# Designing a minibinder for tail tube protein gp19

The target is the T4-like virus tail tube protein gp19 from Calidithermus.

Target sequence: MSAIPVNAAFFSVEFGDKLKGVFREMSGLGSENEVTQQRATNAKGEVIWFQIPGNLKWNPVTLKQGITTDASSLSLWNWRKEIEEGKYEAAKTNGSIVMYNQAGEEVARWNFEGAWPSKISGPAPNANSNEVAIEELTLVYDKYIRVK

Starting binder sequence: SEAYRRLMKEYREMVEFFEALMRRLRARGGEEAYRRLKAKMRRVRARIERGEEEAMKDVHRVIIEAFDAIEEAERANQ

Backbone model:
């Protein structure tokens, strides 16, 4: 094993008035660039290769085994409904995810811009339900900054 | 039973985290919220110990309330 796994106890999540909750798992977060290799010849006639960065890509983040506040449960599903109705700019929301260790200490924090839910699974809320559990939530975003 | 053991294991992990949050809350002067949330968790614990798996949702709820209380206490100290 080339690295020691980092096991967080909990992830707190807040995205405006759309989502406030706590999740047990987070995965997929990251960024990468496409890379294009380009061949050139220097003044001596020698072949050299350049690595040319392409588009920056922000990978969706997946959150699992979560619970929202009672007030936030319906707001999350309405947030998803905004996307289904094509209201993309209105749905984009800034927010944060904070990772805590078992001792309750903040060990990492990510601030997101332009986030929206691309997938939610779990029981949907309704007038006869206090269901606040989320099995899986996938967020797409325009960028993040790791602050800690 | 094995199901009960899994339930109690998950509960203990979450309570360990909850207790860490409670220490942070108390350190920030949130004594009233501290007492309230401890009492809430004691009631939820009784349900978990009886094997009520649905009560795990209430454990999560109390943890979310603890985060809210800490934020409120931290604002009061600014």
């Amino acid at each position: 094993m080339s690295a020691i796994p980092v096991n967080a106890a909990f992830f707190s999540v807040e995205f405006g008035d759309k989502l406030k909750g706590v999740f047990r798992e987070m995965s997929g977060l990251g960024s990468e660039n496409e890379v294009t290799q380009q061949r050139a010849t220097n003044a001596k006639g020698e072949v050299i290769w350049f690595q040319i960065p392409g588009n920056l890509k922000w990978n969706p983040v997946t959150l699992k085994q979560g619970i929202t506040t009672d007030a936030s449960s319906l707001s999350l599903w309405n947030w998803r409904k905004e996307i289904e109705e094509g209201k993309y700019e209105a749905a984009k929301t800034n927010g944060s995810i904070v990772m805590y260790n078992q001792a309750g200490e903040e060990v990492a924090r990510w601030n997101f811009e332009g986030a929206w839910p691309s997938k939610i699974s779990g029981p949907a809320p309704n007038a006869n339900s206090n269901e606040v559990a989320i099995e899986e939530l996938t967020l797409v975003y325009d960028k993040y900054i790791r602050v800690k | 039973s094995e199901a009960y053991r899994r339930l109690m294991k998950e509960y203990r992990e979450m309570v360990e985290f909850f207790e860490a949050l409670m220490r942070r809350l108390r350190a920030r002067g949130g004594e009233e919220a501290y007492r309230r949330l401890k009492a809430k968790m004691r009631r939820v614990r009784a349900r978990i110990e009886r094997g009520e798996e649905e009560a795990m949702k209430d454990v999560h709820r109390v943890i979310i309330e603890a985060f809210d209380a800490i934020e409120e206490a931290e604002r009061a100290n600014q």

Every structure and effect described here is a computational prediction, and none has been confirmed by experiment.

## Helices 1 and 3 against the target's strands

F67, on binder helix 3, rests against the target's S12, V22 and Y100. Does F67→L hurt or help predicted binding?

It helps, and this mutant becomes the incumbent, the design on which further substitutions are made. L67 keeps only the Y100 contact, but on helix 1, binder L21 and R24 now reach target G104. Binder E13 and E16 let go of target Q102, and binder K57 loses its salt bridge to target E131. The smaller side chain may let the helices settle differently.

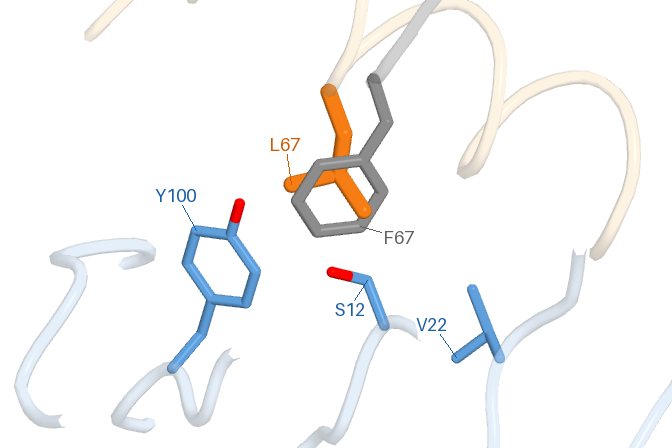
F67→L beside target S12, V22 and Y100, with the old side chain gray, the new one orange and target residues blue. Each close-up shows one of several predicted models, with close polar atoms joined by dashes; only those that persist from model to model count as bonds in the text.

Binder E13, on helix 1, forms a salt bridge with target R24. What happens to binding with E13→R?

It is predicted to weaken, so E13 stays. The new arginine hydrogen-bonds to the backbone of target A8 but lies near target R24. Replacing an attraction with a repulsion probably costs more than that bond returns.

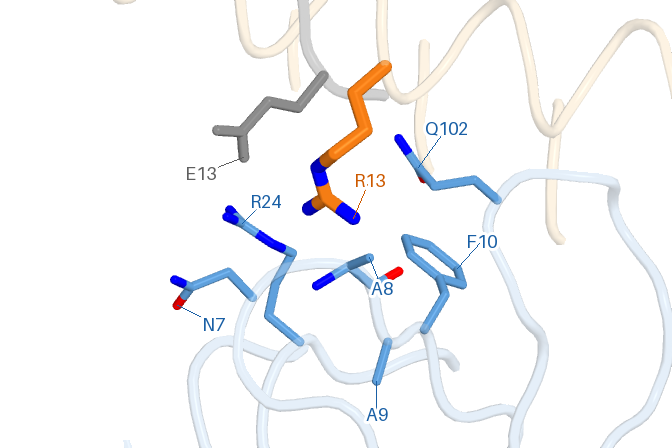
E13→R with target A8, F10, R24 and Q102.

On helix 3, binder D68 pairs its charge with target K20. Does the D68→N mutant enhance binding?

No, it reduces modelled binding and is dropped. N68 still hydrogen-bonds to K20, but the binder shifts, and its R24 no longer lies against target G104 and E105. A neutral amide seems a poor replacement for the charged carboxylate.

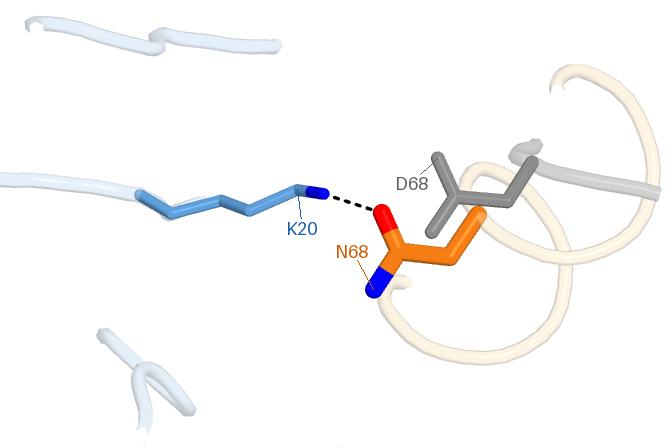
D68→N with target K20.

## Helix 1 along target G104 and F10

The binder's own R24 hydrogen-bonds to the backbone of target G104 and leans on G104 and E105, both in a loop. What verdict would you give R24→K?

Favourable: predicted binding goes up, and K24 joins the incumbent. Lysine keeps the backbone bond without the surrounding packing. Binder E16 regains target Q102, while binder L21 draws back from G104. The shorter side chain may make the same bond with a better placement of the helix.

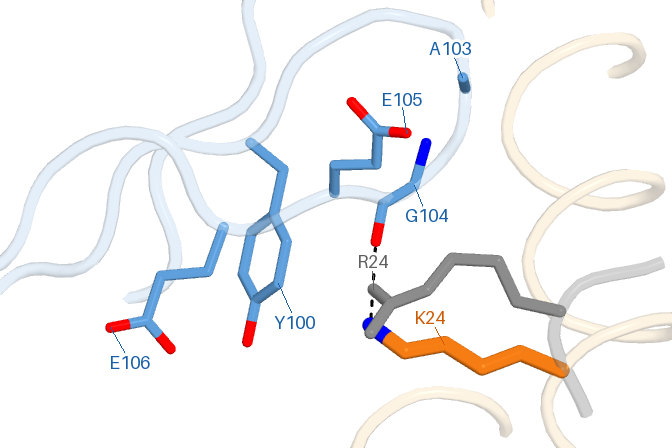
Binder R24→K with target A103, G104, E105 and E106.

Binder L21, a turn away on helix 1, now only grazes target G104. Would you expect L21→F to hurt or help?

It hurts in the prediction, and L21 is retained. The ring reaches target F10, Y100 and G104, while binder F17 leaves G104 and picks up target A9 and N101. The added contacts do not explain the loss, though the new ring may disturb its neighbour F17.

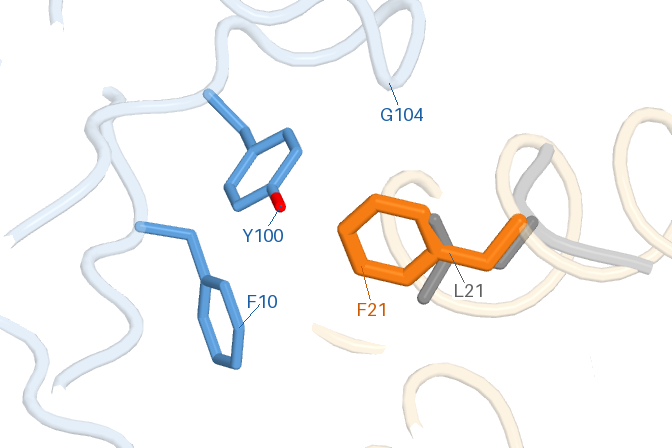
L21→F with target F10, Y100 and G104.

Binder M14, also on helix 1, lies against target F10. How does binding respond to M14→K?

Computed binding gets weaker, so the incumbent stands. K14 still touches F10, binder I63 now does too, and binder F17 reaches target A9. With no contact lost, the likely cost is placing a charge in a hydrophobic patch that suits methionine.

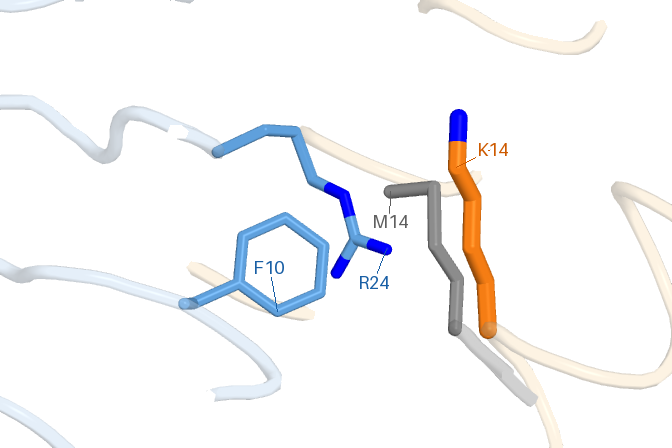
M14→K with target F10 and R24.

## The contact face of helix 3

Binder I64 sits against target G21, V22 and T69. Does I64→L strengthen binding?

No, predicted binding falls, and the incumbent keeps I64. Leucine touches the same residues and adds target K20, so the contacts offer no clear explanation. Its different branching may fit less comfortably in this arrangement of the helix.

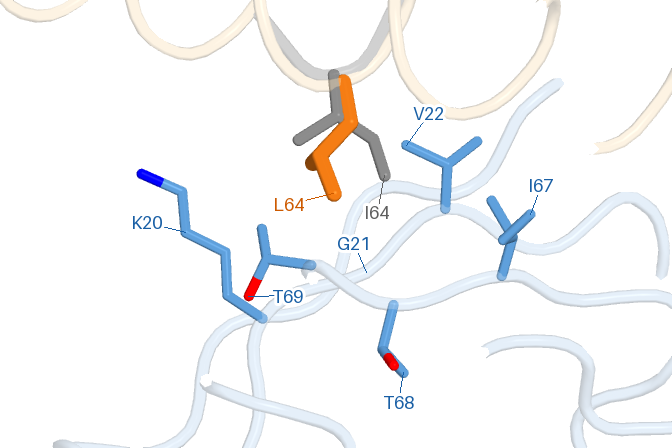
I64→L with target K20, G21, V22 and T69.

Binder K57 lies alongside target E131 in the incumbent, once again forming a salt bridge with it. How would you judge K57→E?

Unfavourable: modelled binding goes down, and K57 stays. E57 contacts target I67 and A133 instead of E131. Reversing the charge removes the attraction to that acidic residue, which plausibly accounts for the decline.

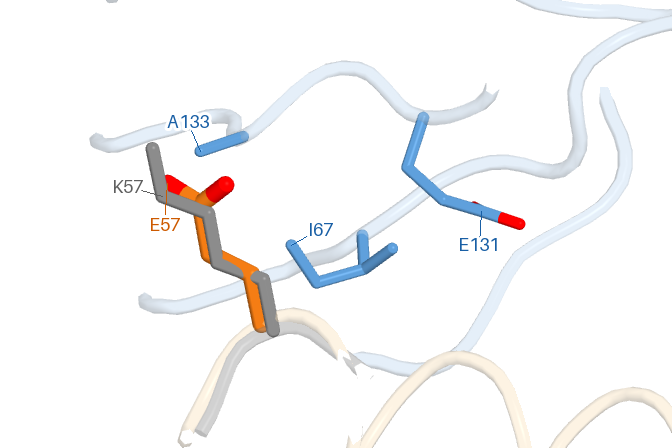
K57→E with target I67, E131 and A133.

Binder L67 touches only target Y100. Does the reversion L67→F hurt or help, now that the binder carries K24?

It hurts predicted binding, so leucine remains. The ring recovers target V22, and binder E71 gains a salt bridge to target K20. These gains do not explain the result, but both comparisons at this position agree, suggesting that the smaller side chain fits better.

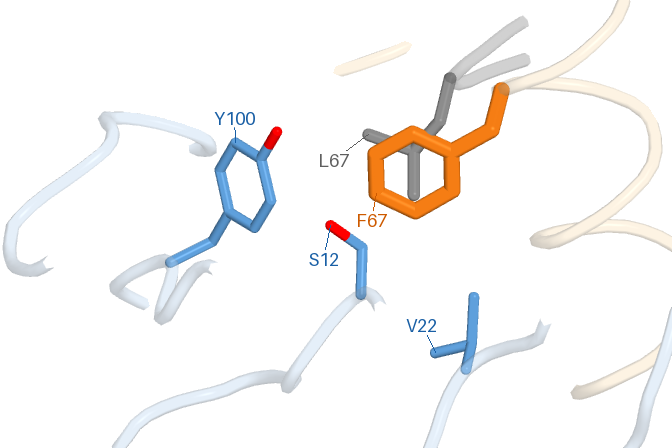
L67→F with target S12, V22 and Y100.

## Helix 1 and the target's Q102 loop

Binder F17 nestles among target F10, Y100, Q102 and G104. What happens if we go with F17→N?

Predicted binding gets far weaker, and the mutant is discarded. The binder can no longer be placed reliably on the target, so there are no new contacts to interpret. A small polar amide presumably cannot replace a large ring between the target's aromatic side chains and its loop.

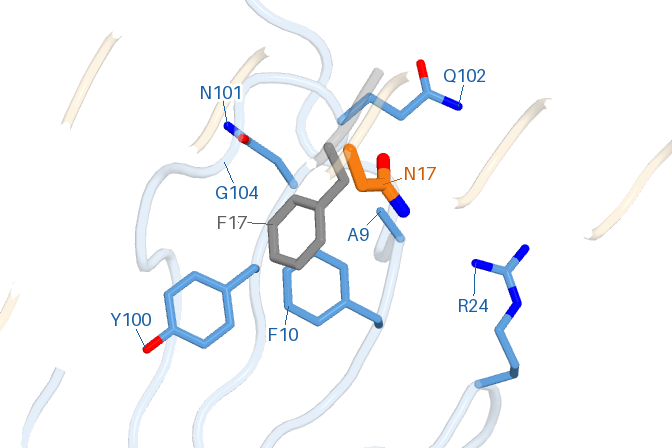
F17→N with target F10, Y100, Q102 and G104.

Binder K24 donates a hydrogen bond to the backbone of target G104. Does the K24→A mutant enhance binding?

No, it reduces computed binding, and K24 is kept. Alanine makes no lasting contact with the target, the binder moves, and its E16 loses target Q102. Position 24 appears to need a donor long enough to reach the loop.

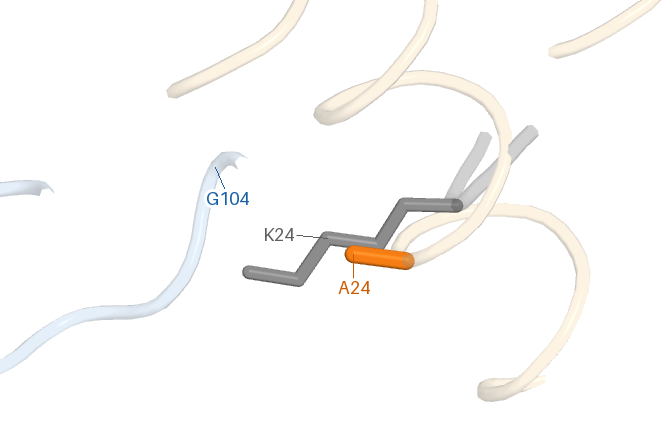
K24→A with target G104.

Binder E16 touches and hydrogen-bonds to target Q102, while binder K24 holds the backbone of target G104. What is your verdict on E16→Y + K24→R?

Unfavourable: binding is predicted to drop, and neither substitution is adopted. Y16 touches Q102 without the hydrogen bond, and the arginine keeps the bond to G104. On helix 3, R61 switches its salt bridge from target D70 to E131, and binder D58 comes near that same negative charge. Arginine has already fared worse than lysine at position 24, so the loss cannot be pinned on tyrosine.

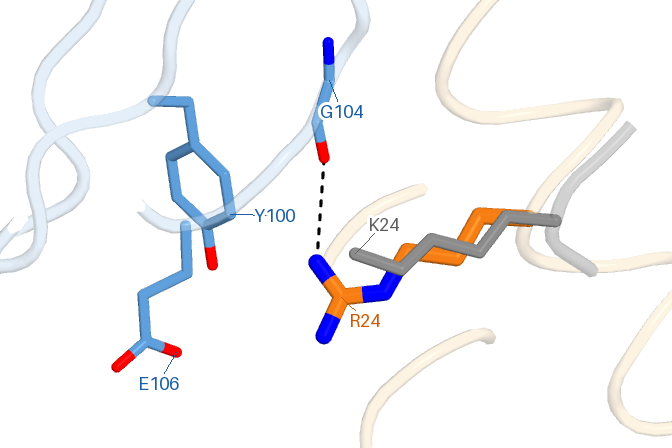
K24→R with target Y100, G104 and E106.

Binder A20 sets its methyl group against target A103. Is A20→N a help or a hindrance?

A help, according to the prediction, and N20 is carried forward. Asparagine preserves the A103 contact and adds a hydrogen bond to the backbone of target Q102. The gain probably comes from engaging a backbone group that alanine cannot bond to.

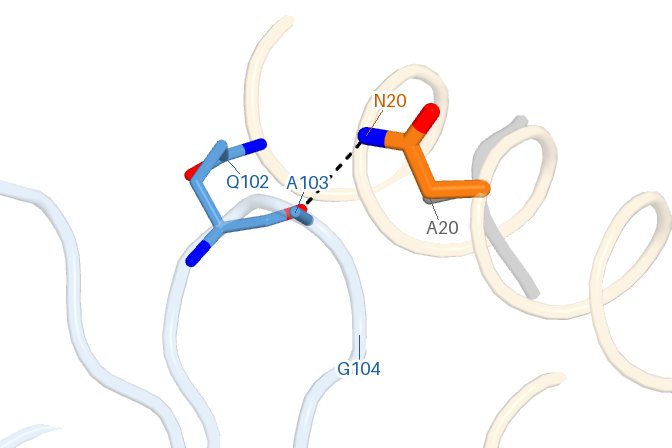
A20→N with target Q102, A103 and G104.

## From target F10 across to I67 and D70

Binder F17 contacts target F10, Y100, Q102 and G104, while H60, on binder helix 3, rests on target I67. What becomes of binding with F17→T + H60→Y?

It weakens in the model, leaving the incumbent unchanged. T17 touches F10 and Q102 and bonds to the latter's backbone, but loses Y100 and G104. Y60 reaches target V22, R24 and I67, with a hydrogen bond to that arginine. Binder I63 and L67 also meet F10, and binder K57 pairs with target E131. Losing the F17 ring may outweigh all this, although neither substitution is tested alone.

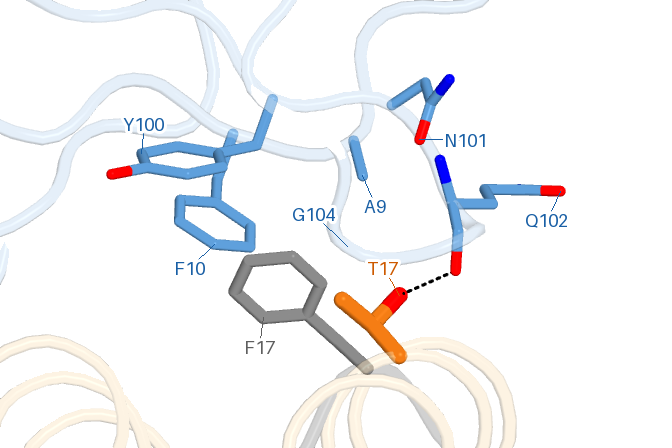
F17→T with target F10, Y100, Q102 and G104.

Binder R61, on helix 3, lies against target D70 and forms a salt bridge with it. Does R61→K improve binding?

No, predicted binding is essentially unaltered, and R61 stays. Lysine keeps the salt bridge but not the packing, which suggests that either positive side chain serves here.

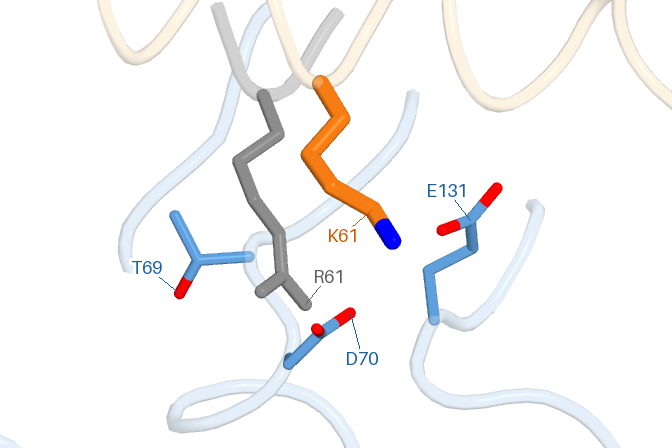
R61→K with target T69, D70 and E131.

Binder H60 touches target I67, and binder I64, a turn along helix 3, touches target K20, G21, V22 and T69. What verdict would you give H60→V + I64→L?

Strongly favourable: predicted binding rises by a large margin, and both substitutions enter the incumbent. V60 covers target G21, V22 and I67, while L64 keeps K20, G21 and V22 but leaves T69. The binder shifts, bringing its L7, M14 and M56 against target V132, V22 and I67, respectively. Binder E13 and E16 lose their contacts with target Q102, and binder R61 loses its bridge to target D70.

The aliphatic pair may permit a closer hydrophobic fit that outweighs the lost polar contacts. Since I64→L alone is unfavourable in an earlier incumbent and H60→V is never tried alone, valine could drive the gain, or the two could depend on each other.

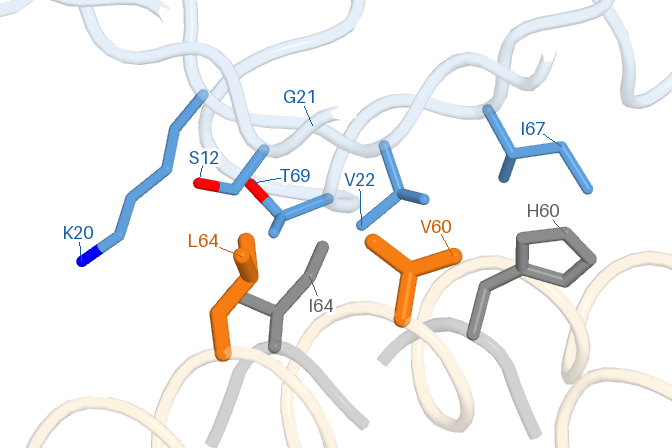
H60→V + I64→L with target K20, G21, V22, I67 and T69.

## The whole interface

The best design overall carries A20→N + R24→K + H60→V + I64→L + F67→L. It is predicted to bind far better than the starting design, and its interface is modelled with confidence.

Final binder sequence: SEAYRRLMKEYREMVEFFENLMRKLRARGGEEAYRRLKAKMRRVRARIERGEEEAMKDVVRVILEALDAIEEAERANQ

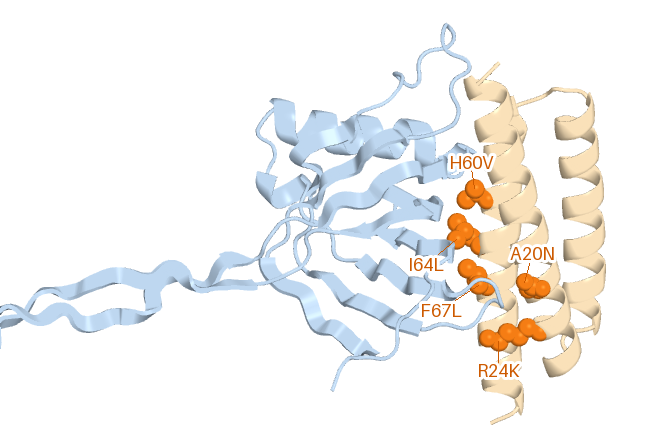
The final complex, with the target pale blue, the binder pale orange and side chains that differ from the start as orange spheres.

What, then, does this target want from a binder?

On helix 1, the predictions favour an aromatic anchor at position 17, set against target F10 and Y100. Both mutants that remove this ring fare worse. Nearby, they prefer the hydrophobic M14 to lysine and L21 to a bulkier ring. The backbone of the target's Q102–G104 loop suits hydrogen-bonding partners, with asparagine at binder position 20 and lysine at 24.

On helix 3, they favour modest aliphatic side chains: V60 together with L64 over target G21 and V22, and L67 against target Y100. Positions 60 and 64 are best evaluated as a pair.

Among the charged positions, they favour an acid at 13, facing target R24. Before the shift that accompanies V60 and L64, they also prefer aspartate to asparagine at 68 and lysine to glutamate at 57, and accept either arginine or lysine at 61. Those helix 3 salt bridges are absent from the final model, so the preferences may not carry over.

The predictions argue against reversing a paired charge, cutting position 24 back to alanine, or putting phenylalanine at 21 or 67, where it touches more of the target yet weakens modelled binding.